Interviewer: What surface does the binder cover on this target, a DsrH family protein from Methanothrix?

Designer: A largely hydrophobic patch where a helix lies beside the final strand.

Interviewer: The target sequence is MSSVFILTKPPGNPRAELCLRMLSRNFRLYLLGDGVYNILSGCLGGAEGEIFAFTQDLRERGVSAAGIKELDDYSVMVDDIMDAGSVFAF

The starting nanobody is QVQLVETGGGLVQAGGSLRLSCATSGFSGDFLLEGWYRQAPGKERELVASIIDGGYLNYADSVKGRFTISRDNAKNTISLEMNSLKPDDTAVYYCNIITLGPRAENNWGQGTQVTVSS

Backbone model:
């Protein structure tokens, strides 16, 4: 069972750093709002989990998905949160 | 401690309107999700509408254009305005909050019945 992580803070924010340290194995990570800036820092490479970002958040901030799975609908994240065994939000 | 109190349910004729309110208290910190779910007899609970990270609005396809979710920070309430109601909207409606933090806390209200007669 995967843990679901939601990251709303940009790189350098202490909560973003904590979130990234907690990613161990078999995670699903949603980058929401300013969280999409973490794509640019390169800290997400080599992770064993799934990483998602939203089209609206990317477009508003001028950030390319750079191979991260791009979603155009928040409903997937909401359903995942409701079904998850563990949820961590930053 | 934390509380969620739903009000505004009741019986209404098809085509009518209702406004549900969820009074929130006892929460510390910011909300990740604030929303309304519903469960009809014999069906699984389903998302109706949510406010994500304090600003992004999300609606189930079946209610788009008819329902509006909003938050009043001054009154600490989350509201669901329901217009053009249909018998298929009949369900128990639940308020839900998920808080930000190292381990998000999932909080549910007790529910309020909405019955839409034809």
């Amino acid at each position: 069972m995967s843990s679901v992580f939601i990251l709303t803070k940009p790189p350098g924010n202490p909560r973003a750093e904590l979130c990234l340290r907690m990613l161990s194995r078999n995670f699903r990570l949603y980058l929401l709002g300013d969280g999409v800036y973490n794509i640019l820092s390169g800290c997400l490479g080599g992770a064993e989990g799934e990483i998602f970002a939203f089209t609206q958040d990317l477009r508003e901030r001028g950030v390319s998905a750079a191979g991260i799975k791009e979603l155009d609908d928040y409903s997937v994240m909401v359903d995942d949160i409701m079904d998850a065994g563990s949820v961590f939000a930053f | 401690q934390v509380q969620l109190v739903e009000t505004g349910g009741g019986l209404v004729q098809a085509g009518g309107s209702l406004r549900l309110s969820c009074a929130t208290s006892g929460f510390s910190g910011d909300f990740l999700l604030e929303g309304w779910y519903r469960q009809a007899p014999g069906k699984e609970r389903e998302l109706v509408a949510s406010i994500i990270d304090g600003g992004y609005l999300n609606y189930a396809d079946s209610v788009k254009g008819r329902f509006t979710i909003s938050r009043d920070n001054a009154k600490n309430t989350i509201s669901l305005e329901m217009n053009s109601l249909k018998p298929d909207d009949t369900a128990v409606y639940y308020c839900n909050i998920i808080t930000l933090g190292p381990r998000a806390e999932n909080n549910w209200g007790q529910g309020t019945q909405v019955t839409v007669s034809s």

How should I read your answers?

Designer: Structures and outcomes alike come from computation, with nothing measured. Numbering runs sequentially along each chain, without an antibody scheme. Each step makes replacements in the template, the best binder so far.

Interviewer: First comes I52M+G101M. Ile52 in CDR2 packs against target Leu32, Tyr74, Met77 and Val78, while Gly101 in CDR3 shares a backbone hydrogen bond with target Ala89. Does the pair gain affinity?

Designer: No, predicted affinity falls. No reliable pose emerges, and either methionine could be responsible.

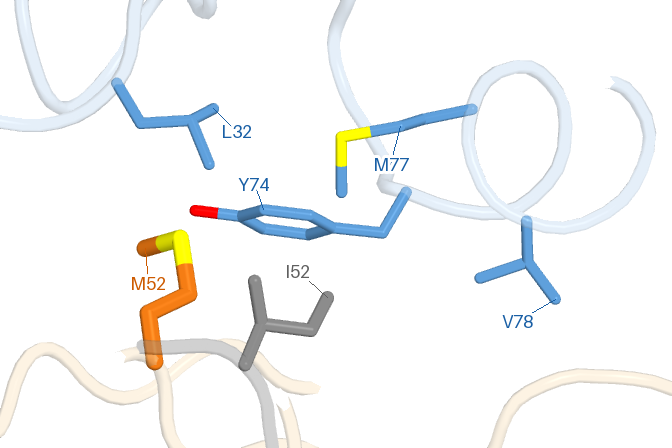
I52M near target Leu32, Tyr74, Met77 and Val78, with the old side chain gray, the new orange and the target's residues blue. In every panel, a dashed line is a polar contact in that particular model; the text follows the consensus of the predictions, so the two can differ.

Interviewer: Asn96 in CDR3 only grazes target Met82. Is N96L likely to make the binder stickier?

Designer: No, it is predicted to be unchanged. Leucine grazes target Val78 instead. Binder Arg45 gains salt bridges to target Asp79 and Asp83, but packing lost elsewhere may offset them.

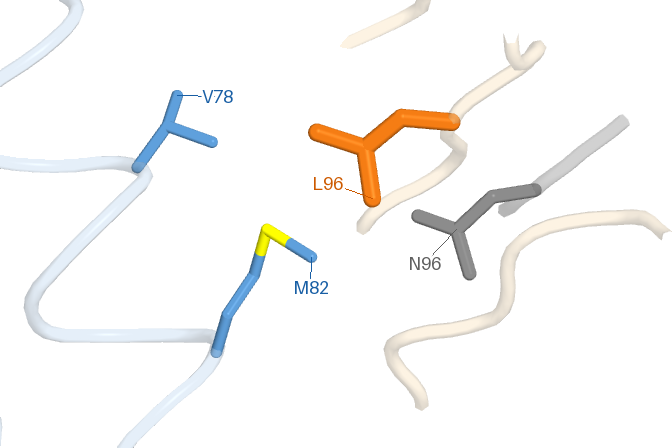
N96L with target Val78 and Met82.

Interviewer: Next is S50R+A104V. Ser50 in CDR2 brushes target Val78, and Ala104 in CDR3 packs on target Val87 and bonds to its backbone. Is this neutral?

Designer: No, it is predicted to be detrimental, with an uncertain pose. Arginine may sit poorly beside the hydrophobic helix, though valine could contribute.

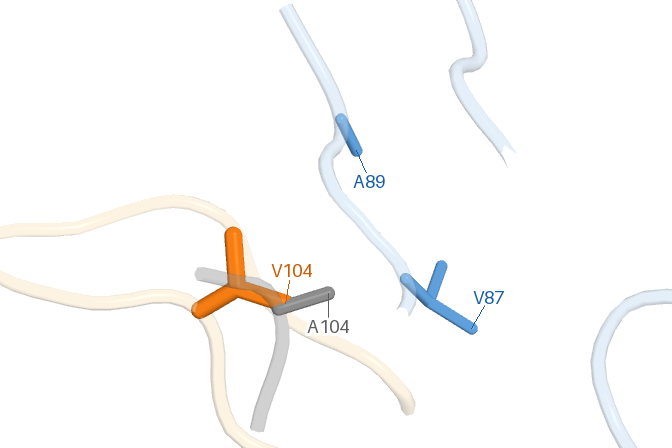
A104V, overlaid on the earlier pose, with target Val87 and Ala89.

Interviewer: Asp53 in CDR2 rests on target Thr8, and Gly101 bonds to the target strand. Should D53S+G101D strengthen binding?

Designer: No, it probably weakens it in the model, which finds no dependable pose. Glycine's replacement may disturb the backbone pairing, but the effects aren't separated.

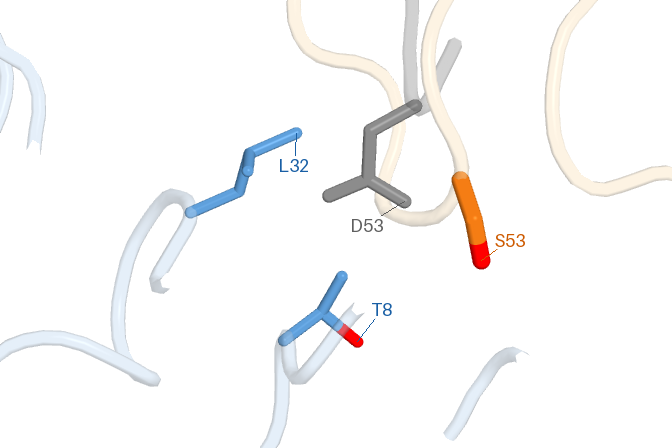
D53S with target Thr8 and Leu32.

Interviewer: Leu33 in CDR1 packs against target Val78 and Ile81, with Asn96 just reaching target Met82. Does L33Y+N96I raise affinity?

Designer: No, computed affinity drops, and the binder's placement becomes unclear. Since position 96 tolerates leucine, I suspect tyrosine crowds the helix, though isoleucine isn't cleared.

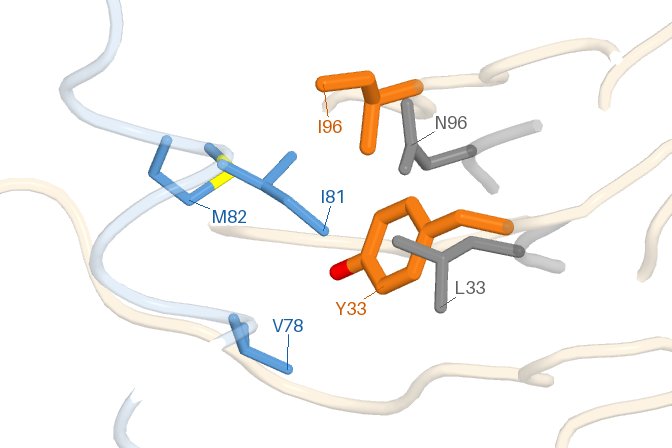
L33Y+N96I with target Val78, Ile81 and Met82.

Interviewer: Would N96Y alone, replacing that light touch on target Met82, make it stickier?

Designer: No, the prediction is about the same. The ring packs on target Val78 and Met82, but binder Asn58 loses its hydrogen bond to target Ser75, perhaps cancelling the benefit.

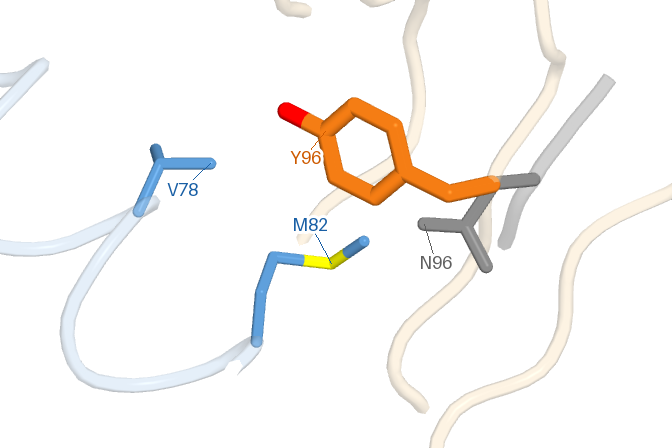
N96Y with target Val78 and Met82.

Interviewer: I52R replaces the isoleucine nestled among target Leu32, Tyr74, Met77 and Val78. Is that neutral?

Designer: No, it is modelled as harmful, with no convincing pose. A long, charged side chain probably cannot settle into this hydrophobic cluster.

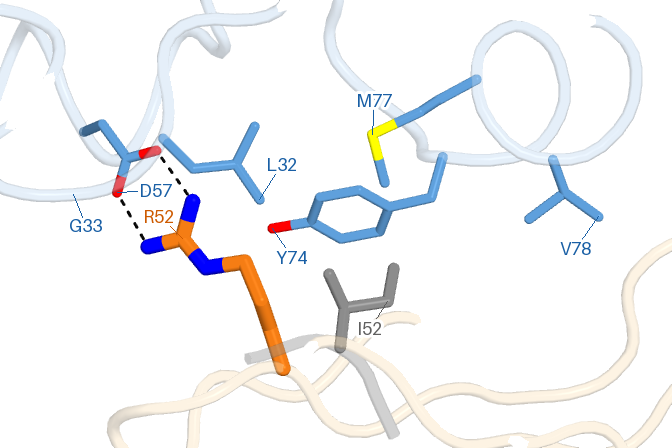
I52R with target Leu32, Tyr74, Met77 and Val78.

Interviewer: Ser28 in CDR1 has no consistent target contact. Is S28T likely to strengthen binding?

Designer: No, it is predicted to be neutral. Threonine also stays clear of the target, so its extra methyl probably has nothing to pack against.

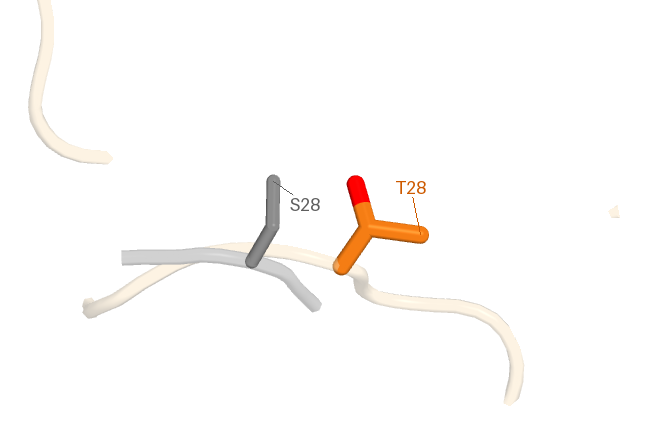
S28T, with no target residue close enough to draw.

Interviewer: Leu100 in CDR3 packs on target Ala89. Is L100P a gain-of-affinity replacement?

Designer: Yes, predicted affinity improves, making this the template. Proline only brushes target Val87, but binder Leu32 moves from target Ala89 to Ile81 and Val87, and binder Leu33 reaches target Met82. Proline restricts the backbone, which may seat the loop better along the strand.

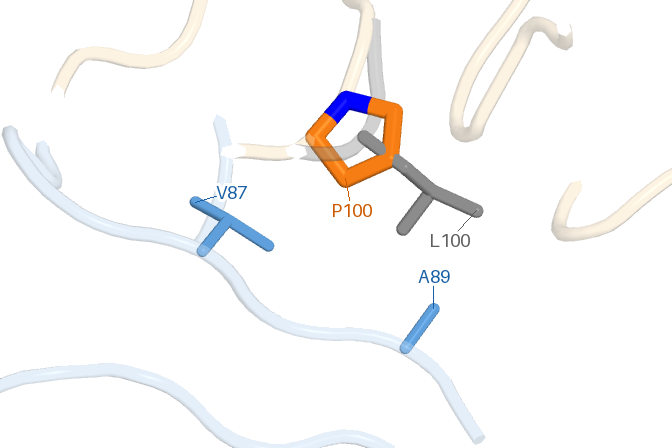
L100P, with the old binder overlaid on the new pose, near target Val87 and Ala89.

Interviewer: Now Y56W+A104K. Tyr56 in CDR2 lies against target Leu32, Gly33 and Tyr74. Ala104 packs on target Val87, and its backbone now bonds to target Gly85. Stickier?

Designer: Yes, likely stickier by prediction, and both enter the template. Tryptophan keeps the packing and adds a hydrogen bond to target Asp57. Lysine keeps alanine's contacts and bonds to the backbone of target Ile81, Met82 and Ala84. Its positive charge plausibly suits the exposed carbonyls at the helix's end, but either replacement could carry the gain.

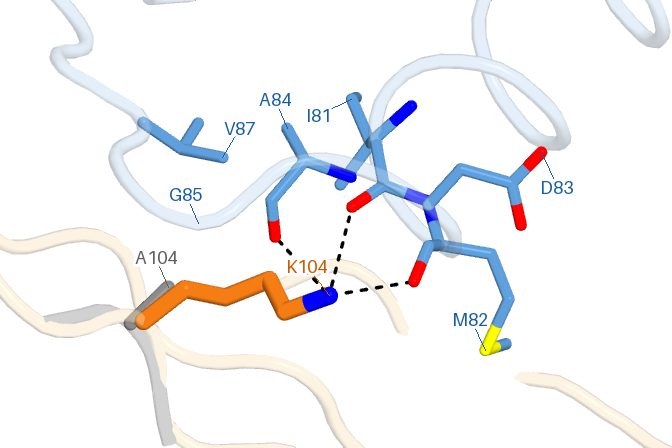
A104K with target Ile81, Met82, Ala84, Gly85 and Val87.

Interviewer: Leu57 in CDR2 skims target Tyr74, and Gly101 now pairs with the backbone of target Val87. Is L57Q+G101H neutral?

Designer: No, it is predicted to be strongly detrimental. Glutamine still skims Tyr74, and histidine keeps the pairing while packing on target Phe88. However, binder Pro102 loses its hold on target Ser86 and Phe88, suggesting that histidine displaces its neighbor. Binder Trp56 also loses its hydrogen bond.

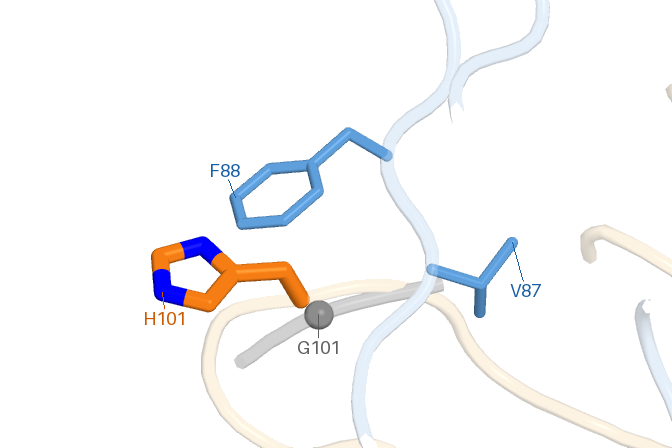
G101H with target Val87 and Phe88.

Interviewer: Ile98 in CDR3 packs on target Ile81 and Met82, and Gly101 pairs with target Val87. Should I98D+G101Y strengthen binding?

Designer: No, predicted binding is far weaker, without a trustworthy pose. Burying a charge against the helix and crowding the strand are both plausible causes.

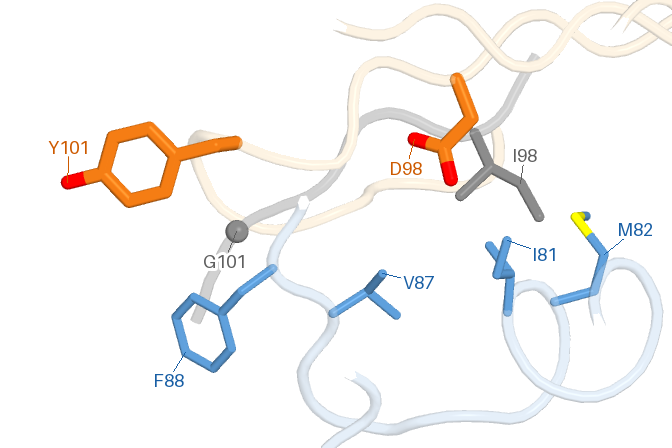
I98D+G101Y with target Ile81, Met82, Val87 and Phe88.

Interviewer: Ile52 contacts target Tyr74, Met77 and Val78. Asn58 in CDR2 packs on target Tyr74 and Ser75, hydrogen bonding to the latter. Does I52Y+N58V gain affinity?

Designer: No, computed affinity falls sharply. Tyrosine leaves the helix for target Ile6 and Leu32, while valine packs but cannot make asparagine's hydrogen bonds. Either loss could loosen CDR2's grip.

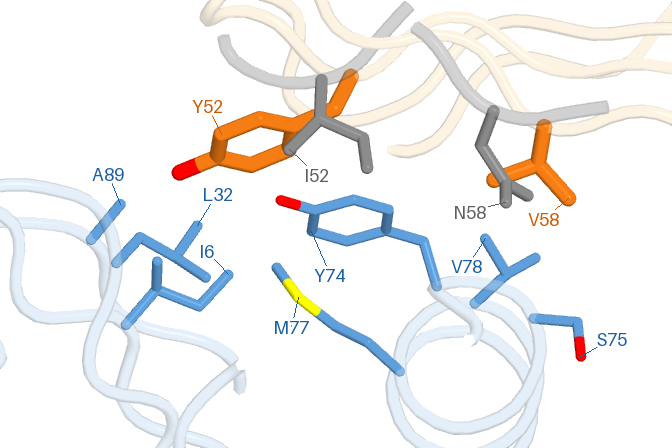
I52Y+N58V with target Ile6, Leu32, Tyr74, Ser75, Met77 and Val78.

Interviewer: Leu33 sits on target Val78 and Ile81, and Ser50 just meets Val78. Is L33S+S50G stickier?

Designer: No, it is expected to be much less sticky, and the pose is unresolved. Shrinking both side chains probably leaves the hydrophobic helix poorly covered.

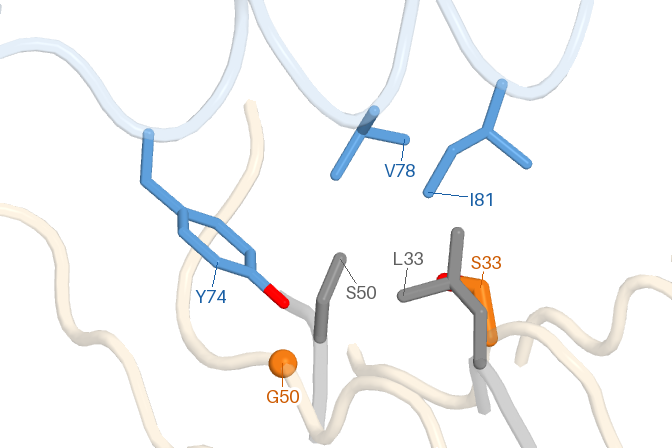
L33S+S50G with target Tyr74, Val78 and Ile81.

Interviewer: Asp53 now hardly reaches target Thr8. Pro102 in CDR3 has a backbone hydrogen bond to target Ser86 and packs on target Phe88. Is D53L+P102L neutral?

Designer: Yes, neutral in the prediction. Leu53 reaches target Ala89, while binder Phe31 loses that contact. Leu102 preserves both of proline's interactions, so the ring itself may be dispensable.

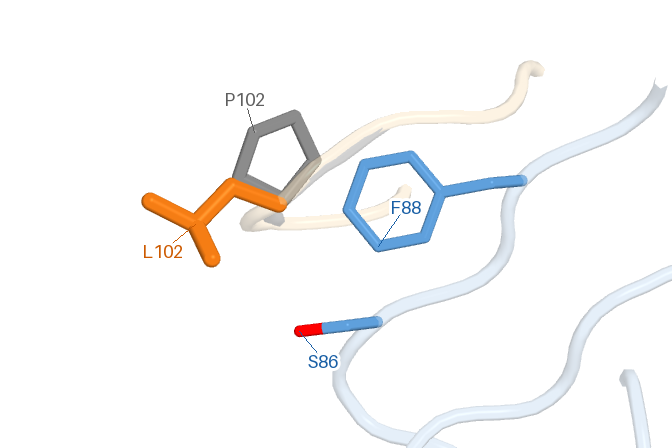
P102L with target Ser86 and Phe88.

Interviewer: With Ile52 on the target helix and Asn58 bonded to target Ser75, is I52V+N58R likely to strengthen binding?

Designer: No, the model has it much weaker and cannot place the binder reliably. Valine may underfill isoleucine's site, or arginine may be too long for asparagine's bonds.

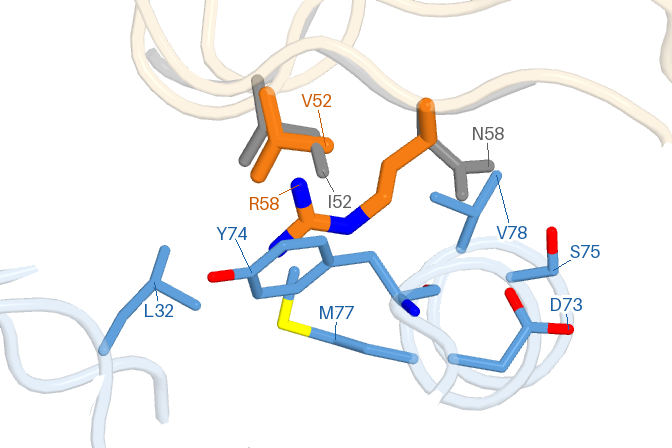
I52V+N58R, overlaid on the earlier pose, with target Tyr74, Ser75, Met77 and Val78.

Interviewer: Ile98 rests against target Ile81 and Met82. Does I98W improve affinity?

Designer: No, predicted affinity drops steeply. Tryptophan keeps both contacts and adds target Val87, but binder Leu33, Tyr37 and Pro100 lose packing on target Ile81, Met82 and Val87, respectively. The bulky ring probably wedges its neighbors away.

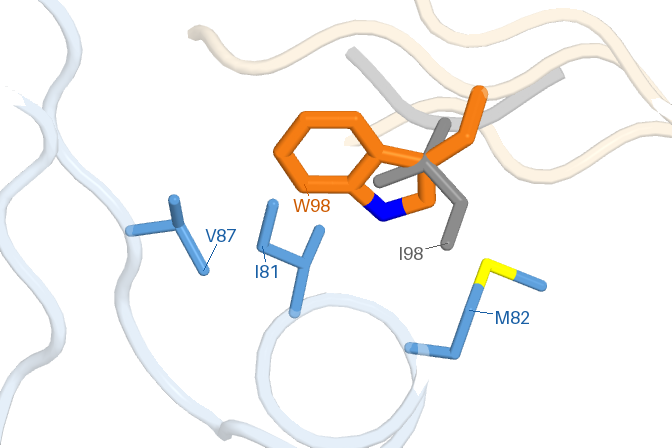
I98W with target Ile81, Met82 and Val87.

Interviewer: Gly55 in CDR2 makes no regular contact, and Ile98 touches target Ile81 and Met82. Is G55E+I98V stickier?

Designer: Yes, it is predicted to be stickier and becomes the template. Valine keeps only Met82, while binder Leu32 regains target Ile81 and Val87, and binder Leu33 regains Met82, although Trp56 loses its hydrogen bond. A smaller side chain may let CDR1 settle closer. Glutamate makes no steady contact, but its contribution can't be excluded.

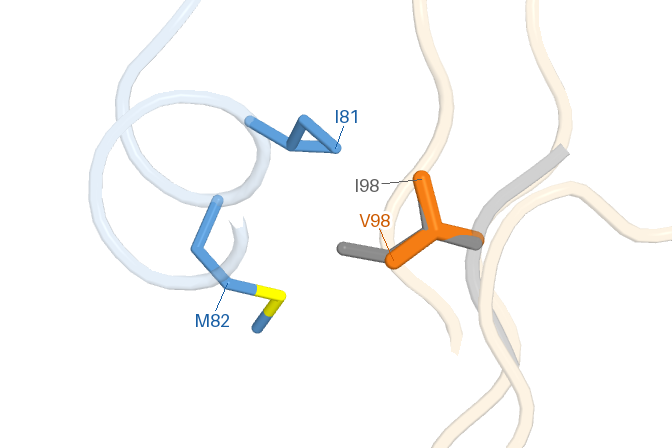
I98V with target Ile81 and Met82.

Interviewer: Trp56 packs on target Thr8, Leu32 and Tyr74, while Arg103 in CDR3 grazes target Gly85. Is W56L+R103T neutral?

Designer: No, it is predicted to be detrimental. Threonine still grazes Gly85, but leucine loses Thr8, and binder Leu32 and Leu33 give up some packing. A broad ring may cover this patch better, though losing arginine could also matter.

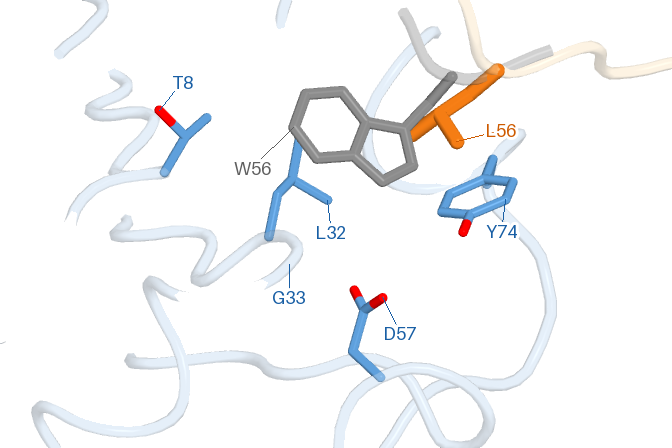
W56L with target Thr8, Leu32, Gly33, Asp57 and Tyr74.

Interviewer: Which design comes out best overall?

Designer: The one carrying G55E+Y56W+I98V+L100P+A104K, predicted to bind far better than the start, with a confidently modelled interface. Its sequence is QVQLVETGGGLVQAGGSLRLSCATSGFSGDFLLEGWYRQAPGKERELVASIIDGEWLNYADSVKGRFTISRDNAKNTISLEMNSLKPDDTAVYYCNIVTPGPRKENNWGQGTQVTVSS

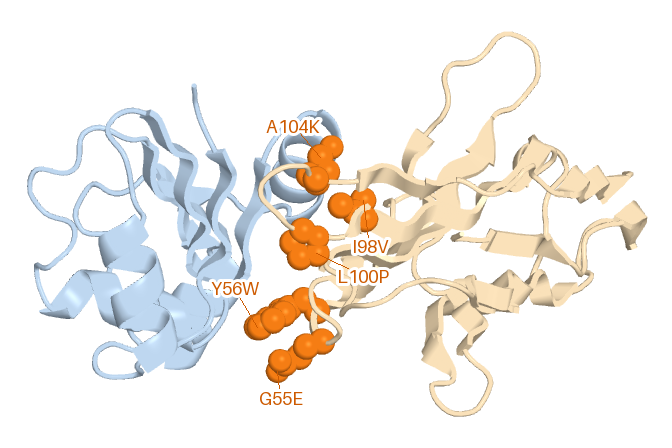
The final complex, with the target pale blue, the binder pale orange and side chains that differ from the start as orange spheres.

Interviewer: What does this target want from a binder?

Designer: The predictions favor closely fitted hydrophobic side chains over the target helix from Tyr74 to Met82. Binder Leu32, Leu33, Ile52 and Val98 supply these, helped by framework Tyr37, Leu47 and Trp108. Alongside them, the binder does well with a large aromatic at 56 and with Asn58 hydrogen bonding to target Ser75.

Along the target strand, the predictions favor backbone pairing from CDR3, with proline at 100, glycine at 101 and proline or leucine on target Phe88 at 102. Lysine at 104 reaches the carbonyls ending the helix.

They argue against charge at 52 and bulk at 98. Every variant replacing binder Leu33, Gly101 or Asn58 also fares worse, though always with a second replacement present. Extra contacts seem to help only when the neighboring residues keep their fit.